# Tuning a two-helix binder against a Defence against restriction A domain

The surface this binder covers is a patchwork. At one end, aromatic side chains and a proline form a greasy ledge. The middle is made of strands carrying serines, a glycine and an arginine, and beyond them lie loops that mix charged residues with a tryptophan and other hydrophobic groups.

That surface belongs to the Defence against restriction A C-terminal domain-containing protein, and our binder is a 63-residue miniprotein with two helices. All structures and outcomes here are computed, and none has been measured in a lab.

Target sequence: MIFVPLLHYFKCKNQYSGSEDGMRYLLSPGKRSVPDPDGGEGAQKEEAILTVDIWPDPWALDRTDPALRRKMVFPLTDEGRAAAAEYLSSAYSTDLALWKQRPSILDCEPWSPPPKGEDAESGESK

Starting binder: SSIIFSMIEILQDILNILEKAIEYIMEEMSKGGKKKEKKKVLKIYMKIRKKLERLIKRLMKKL

Co-folded model of the target and the binder:
């Protein structure tokens, strides 16, 4: 079971950064605009959310290959927290080989964005 | 907010600072020179990161 703080921690606008055996994760409270079904056409309301980012060791999220990053958004409710915990547990158990790789820090380099957009045009080398 | 919340916020800030220190050492290693010493420092920082994560988790369970 991957540890997730209680809902109150996030309602106090705190982030949580943790890891489980090579799987790093960041839990971030926030808000988003969503359609308001009670407010007529085009009406919006704010929804409190919990964002989950997942990526492999050893580097920071923004220094990890974007293809290895995962993001999911949940409502900031008890049900949303439970769904986030399930998402974390499922990601961990489904891709154990990825998390267990744990390359030596001397055998891998952190990812860097393209210096001038060269890789943006050729970044489609999938 | 409790004192425990404030302690956790400070420890999360320390984790962020440690992350930046790791990046700096790694970049300095790619330039050459003192690679063995920088490697030892990186390994120590990675161990500290794990210990901080464990401490934060323990404090969180007391909330």
């Amino acid at each position: 079971m991957i540890f997730v703080p209680l809902l109150h921690y996030f309602k106090c606008k705190n982030q949580y950064s943790g890891s489980e055996d090579g799987m790093r994760y960041l839990l971030s409270p926030g808000k988003r605009s969503v359609p308001d079904p009670d407010g007529g056409e085009g009406a919006q309301k704010e929804e409190a959310i919990l964002t989950v980012d997942i990526w492999p060791d050893p580097w920071a999220l923004d220094r990890t290959d974007p293809a290895l990053r995962r993001k999911m958004v949940f409502p900031l409710t008890d049900e949303g927290r439970a769904a986030a915990a399930e998402y974390l547990s499922s990601a961990y158990s489904t891709d154990l080989a990825l998390w267990k790789q744990r390359p030596s820090i001397l055998d891998c380099e952190p990812w860097s964005p393209p210096p001038k957009g060269e890789d943006a045009e050729s970044g489609e080398s999938k | 907010s409790s004192i425990i919340f404030s302690m956790i916020e400070i420890l999360q800030d320390i984790l962020n600072i440690l992350e930046k220190a790791i990046e700096y050492i790694m970049e300095e290693m790619s330039k050459g020179g003192k690679k063995k010493e920088k490697k030892k420092v990186l390994k120590i920082y990675m161990k500290i990161r794990k210990k901080l994560e464990r401490l934060i988790k323990r404090l969180m369970k007391k909330l």

Each round makes one or two swaps in the binder and compares the result with the current lead, the best design up to that point.

## The strands and the tryptophan loop

Round 1 pairs Q12E with E53V, which is predicted to be severely damaging. In the starting binder, Q12 rests against the target's Y16 and S17 and hydrogen-bonds to the S17 backbone, while E53 lies over the target's G18 and hydrogen-bonds to S19. The variant has no reliable docked position. Glutamate lacks glutamine's hydrogen-bond donor and valine has no polar tip, so either swap could be responsible.

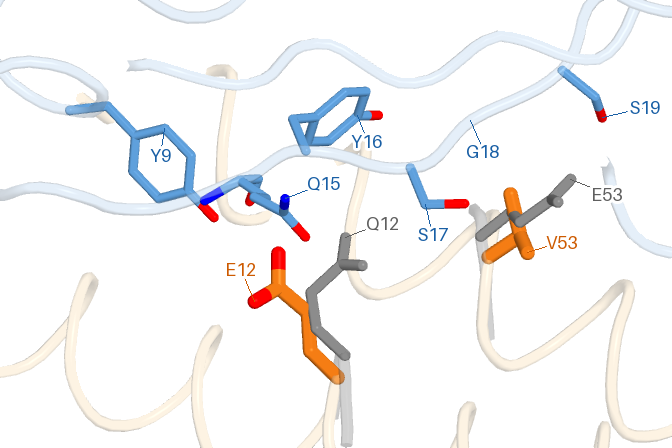
Q12E and E53V, overlaid on the earlier design's pose near the target's Y16, S17, G18 and S19, with old side chains gray, new ones orange and target residues blue. The close-ups each come from a single predicted structure, whose polar contacts are dashed; the text goes by what most predictions agree on, which may be fewer bonds.

Round 2 tries I22L, and the model finds the binder far more likely to bind. Both side chains sit against the target's W59. Elsewhere, the binder's K38 gains a salt bridge to the target's E109, while M26 leaves the target's P110 and R49 loses a hydrogen bond to the P58 backbone. These shifts hardly explain so large a gain, though leucine favors helices more than isoleucine does and may fit the ring better. I22L enters the current lead.

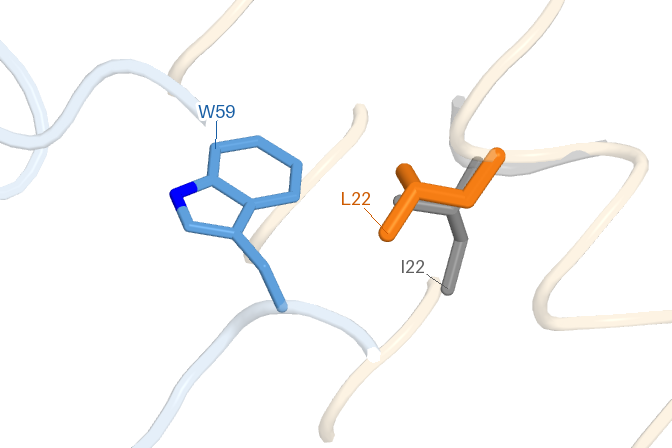
I22L beside the target's W59.

In round 3, E53Y is predicted to do major damage. Tyrosine spreads across the target's S17, G18 and S19 but gives up glutamate's hydrogen bond to S19. The broader contact evidently does not pay off in this setting.

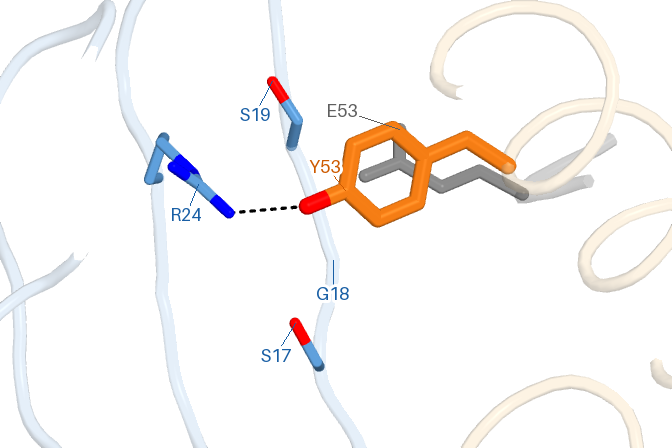
E53Y with the target's S17, G18, S19 and R24.

Round 4 combines L15F and E53M, leaving the binder much less likely to bind, by the model. L15 only grazes the target's S17, so phenylalanine adds bulk beside a polar strand, and methionine cannot reproduce E53's bond to S19. No dependable pose emerges, and the two effects cannot be separated.

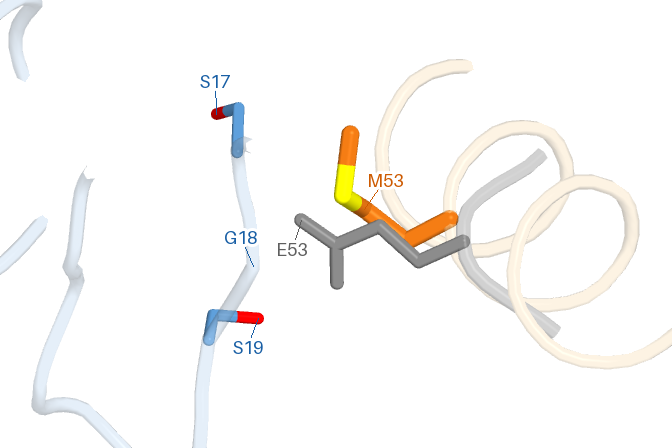
E53M against the target's S17, G18 and S19.

For E27Y with E53Q in round 5, the prediction is heavily damaging. The binder's E27 forms a salt bridge with the target's R63, which tyrosine cannot keep. Glutamine preserves the shape of E53 but not its charge. Losing two acids near target arginines may be costly, although the model settles on no pose to check this against.

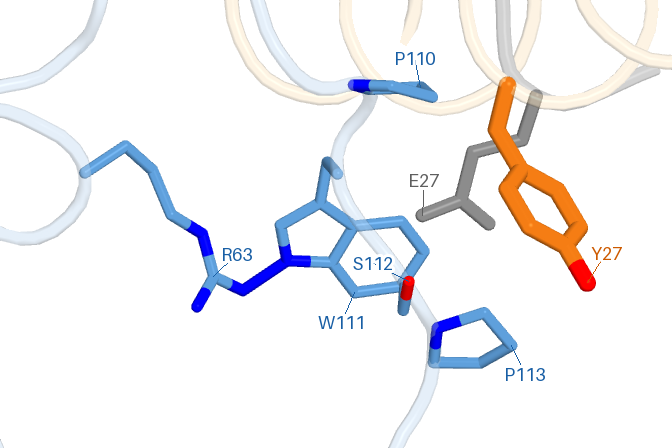
E27Y near the target's R63, P110 and W111.

## The aromatic ledge

Round 6 brings I8Y and L15T, together predicted to be very damaging. The new tyrosine touches the target's Y9 just as isoleucine does, while threonine loses L15's faint contact with S17. The binder's Q12 also stops leaning on S17, and new contacts from its K50 and K61 do not compensate. Threonine's poor fit in helices could contribute, but neither swap is tested alone.

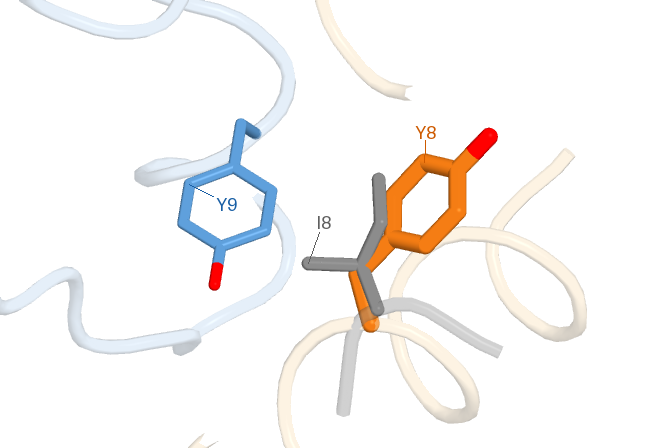
I8Y next to the target's Y9.

Round 7's swap, M60V, is predicted to be advantageous. Valine reaches the same target residues as methionine: F3, P5, Y9 and Y16. A compact side chain may fill this hydrophobic spot with less flexibility to lose. The neighbors adjust too: the binder's Y45 gains a hydrogen bond to the target's R24 and its K61 meets F3, while its I8 slips off Y9. The current lead now carries I22L and M60V.

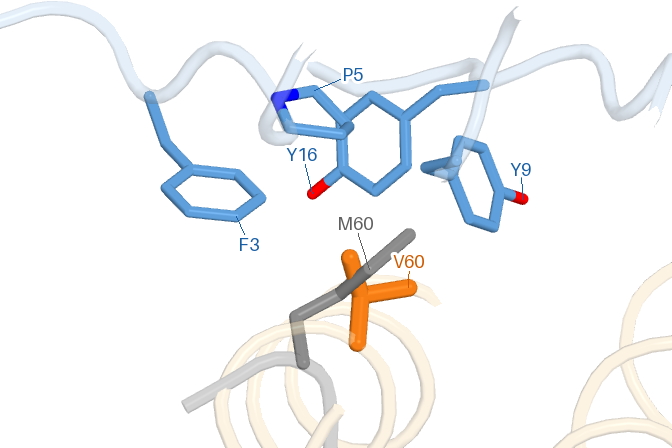
M60V among the target's F3, P5, Y9 and Y16.

L63V, in round 8, is predicted to be tolerated, with little change either way. The binder's last residue goes from resting on the target's Y9 to merely brushing H8 and Y9. Close packing at this tip seems dispensable, and the current lead keeps leucine.

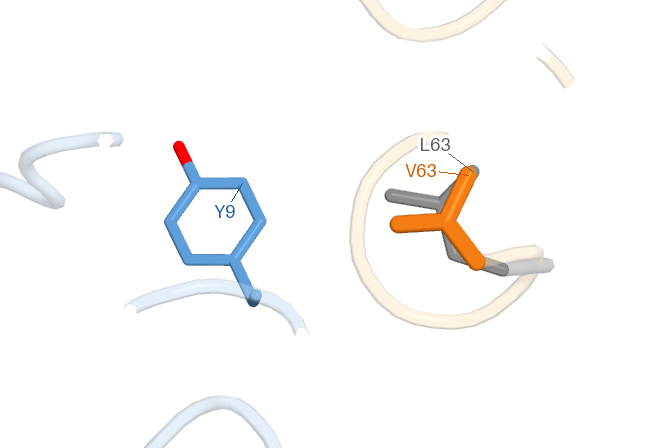
L63V near the target's Y9.

## The charged center

Round 9 makes R49K, and the binder becomes less likely to bind, by the model. R49 forms a salt bridge with the target's D57 and lies against its R24, despite their shared charge. Lysine keeps the bridge and the nearby like charge but loses the packing, and the binder's Y45 loses its bond to R24. Arginine's flat end can stack on another arginine, which may be what lysine lacks.

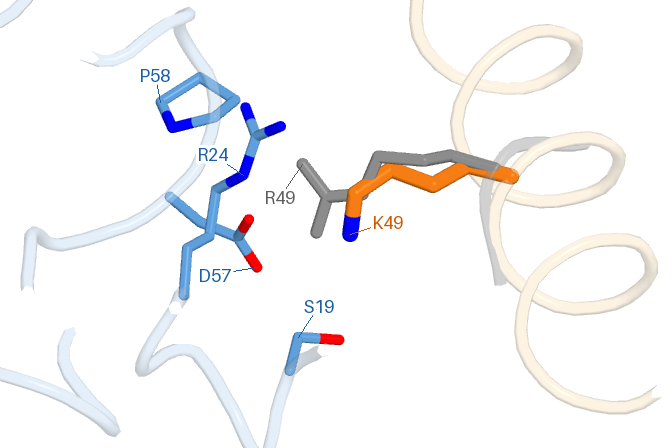
R49K with the target's R24, D57 and P58.

With R49N in round 10, the predicted damage is large. Short, neutral asparagine makes no lasting contact with the target, forfeiting both the D57 bridge and the packing on R24. Reach and positive charge both appear to matter.

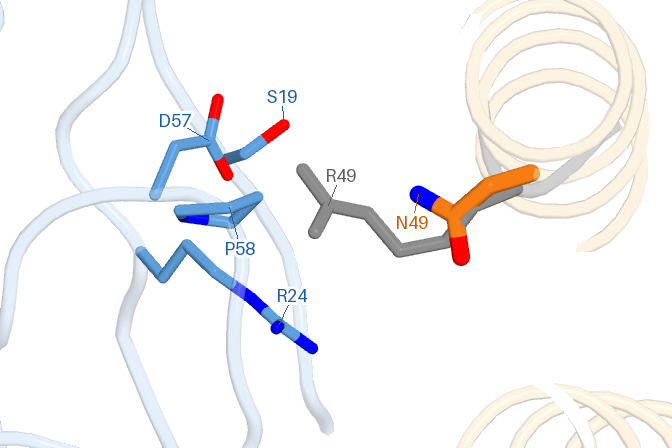
R49N near the target's S19, R24 and D57.

Round 11 tests E53K, which the model predicts to be damaging. The contacts with the target's G18 and S19 disappear, and lysine puts a positive charge close to the target's R24. Repulsion is a plausible cause, and the binder's Y45 again loses its bond to that arginine.

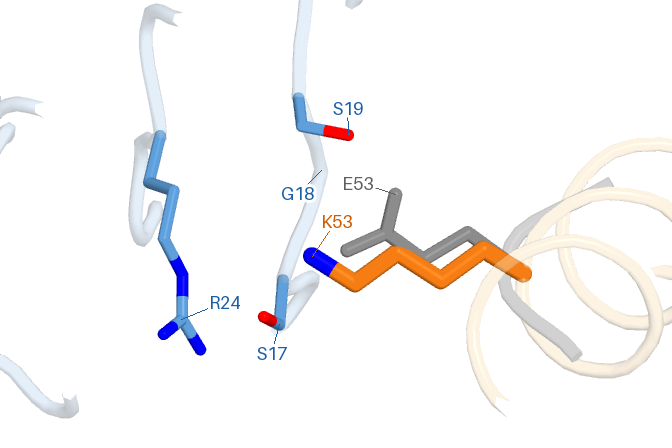
E53K beside the target's G18, S19 and R24.

Round 12 reverses a charge with R49E, and the model rates binding as far less likely. Glutamate might seem a natural partner for the target's R24, but it scarcely reaches it and cannot bridge to the acidic D57. The disruption spreads, as the binder's L22 comes off the target's W59 and its E19 off A60.

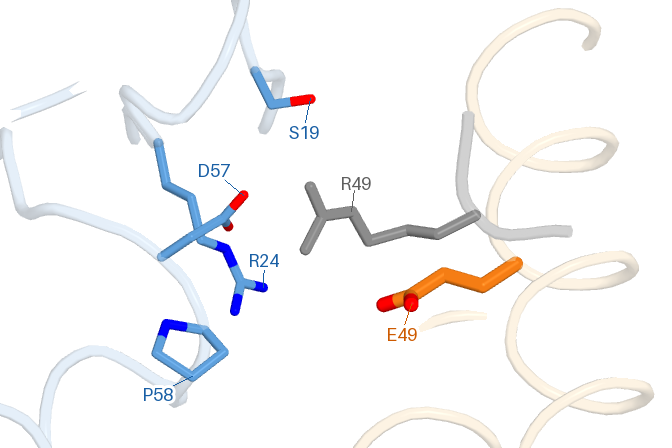
R49E with the target's R24, D57 and P58.

Round 13 puts K38R together with R49E, a combination predicted to be strongly damaging. The binder's K38 bridges to the target's E109, whereas arginine only skims C108 and P110. E49 holds no stable contact, and L22 again leaves the target's W59. The binder's M26 gains contacts along the target's C108 to P110 without rescuing the design. Since R49E does this badly alone, the result says little about K38R.

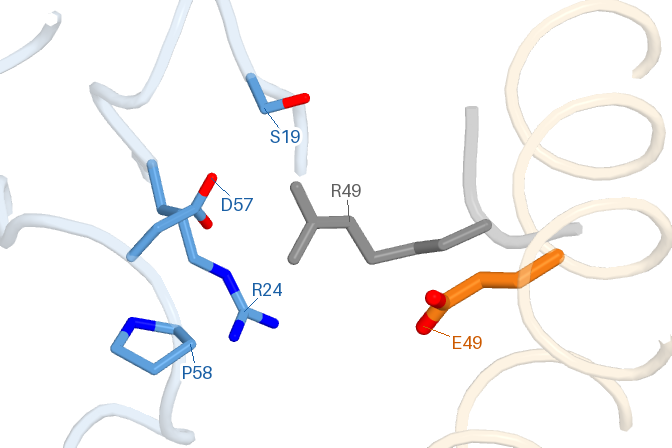
R49E, here in the double swap, near the target's R24, D57 and P58.

Round 14 joins E19D to E53F, and the pair is predicted to be advantageous. The binder's shorter D19 keeps the salt bridge to the target's R24 and the contact with A60, but drops the hydrogen bond to the A60 backbone. The binder's E23 now bonds to that backbone and also touches the target's W59. F53 gives up the S19 hydrogen bond and covers the target's S17, G18 and S19, where glycine leaves room for a flat ring.

Tyrosine covers those same residues in round 3 and fares badly, so ring contact alone cannot explain the gain. The missing hydroxyl, the accompanying E19D or the earlier M60V could make the difference. Both swaps pass into the current lead, with the credit undivided.

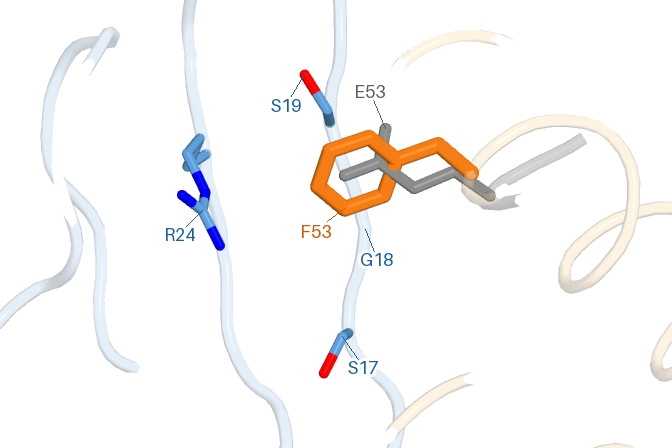
E53F over the target's S17, G18 and S19, with R24 nearby.

## The outer loop and the binder's tip

In round 15, M26Y and L63Q make the binder far less likely to bind, by the model, and no trustworthy pose remains. M26 nestles among the target's W59, L106, E109 and P110, where a rigid ring may not fit. Glutamine, meanwhile, replaces a hydrophobic contact with the target's Y9 by a polar group.

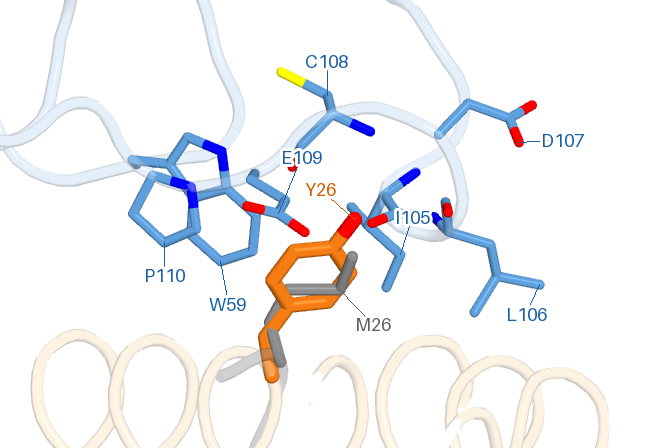
M26Y, overlaid on the earlier design's pose, among the target's W59, L106, E109 and P110.

Round 16 couples M46V with L63Q, and the predicted effect is severely damaging, again without a convincing pose. The binder's M46 reaches the target's I105, and valine may be too short to do so. This round and the previous one share L63Q, so the blame could lie there, even though valine is tolerated at that position.

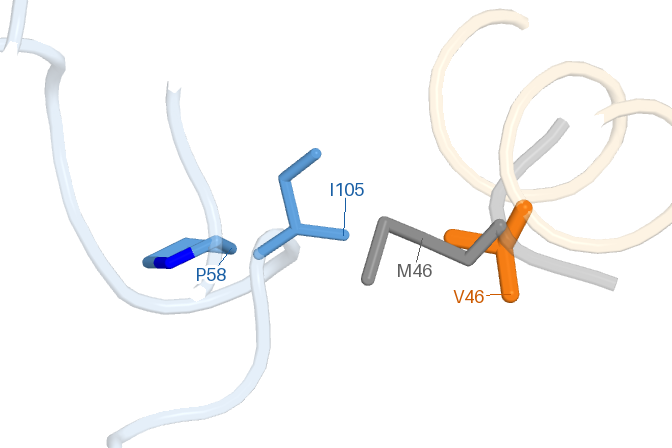
M46V near the target's P58 and I105.

## What this surface asks of a binder

The best design overall comes from round 14 and carries E19D, I22L, E53F and M60V. By the model, it is far more likely to bind than the starting binder, and its interface is predicted with confidence.

Final binder: SSIIFSMIEILQDILNILDKALEYIMEEMSKGGKKKEKKKVLKIYMKIRKKLFRLIKRLVKKL

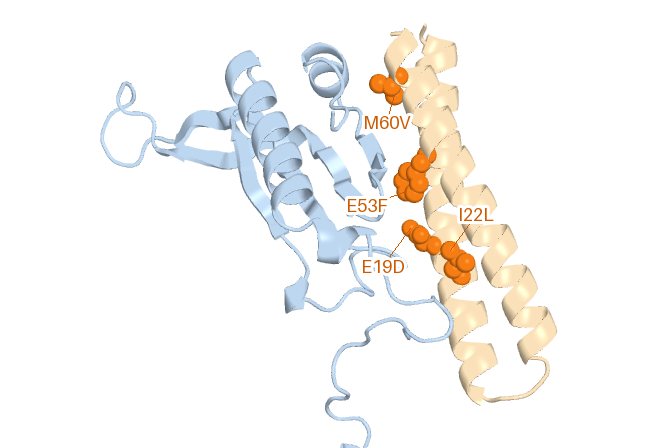
The final complex, with the target pale blue, the binder pale orange and the side chains that differ from the start as orange spheres.

The predictions favor hydrophobic anchors on both sides of a charged center. The best-supported choices are leucine at binder position 22 against the target's W59, and compact valine at 60 among the target's F3, P5, Y9 and Y16. The binder's M26, L42 and M46 cover the outer loop, though none is tested alone.

In the center, the model favors arginine at binder position 49, bridging to the target's D57, and the final design holds acids at 19, 23 and 27 facing the target's R24 and R63. The binder's Q12 supplies hydrogen bonds to the target's backbone. Position 53 is selective: the predictions support glutamate, or phenylalanine in the company of D19 and V60.

They argue against lysine, asparagine or glutamate at binder position 49, and against lysine or tyrosine at 53. Glutamine at the binder's tip also deserves caution, although that evidence comes only from paired swaps.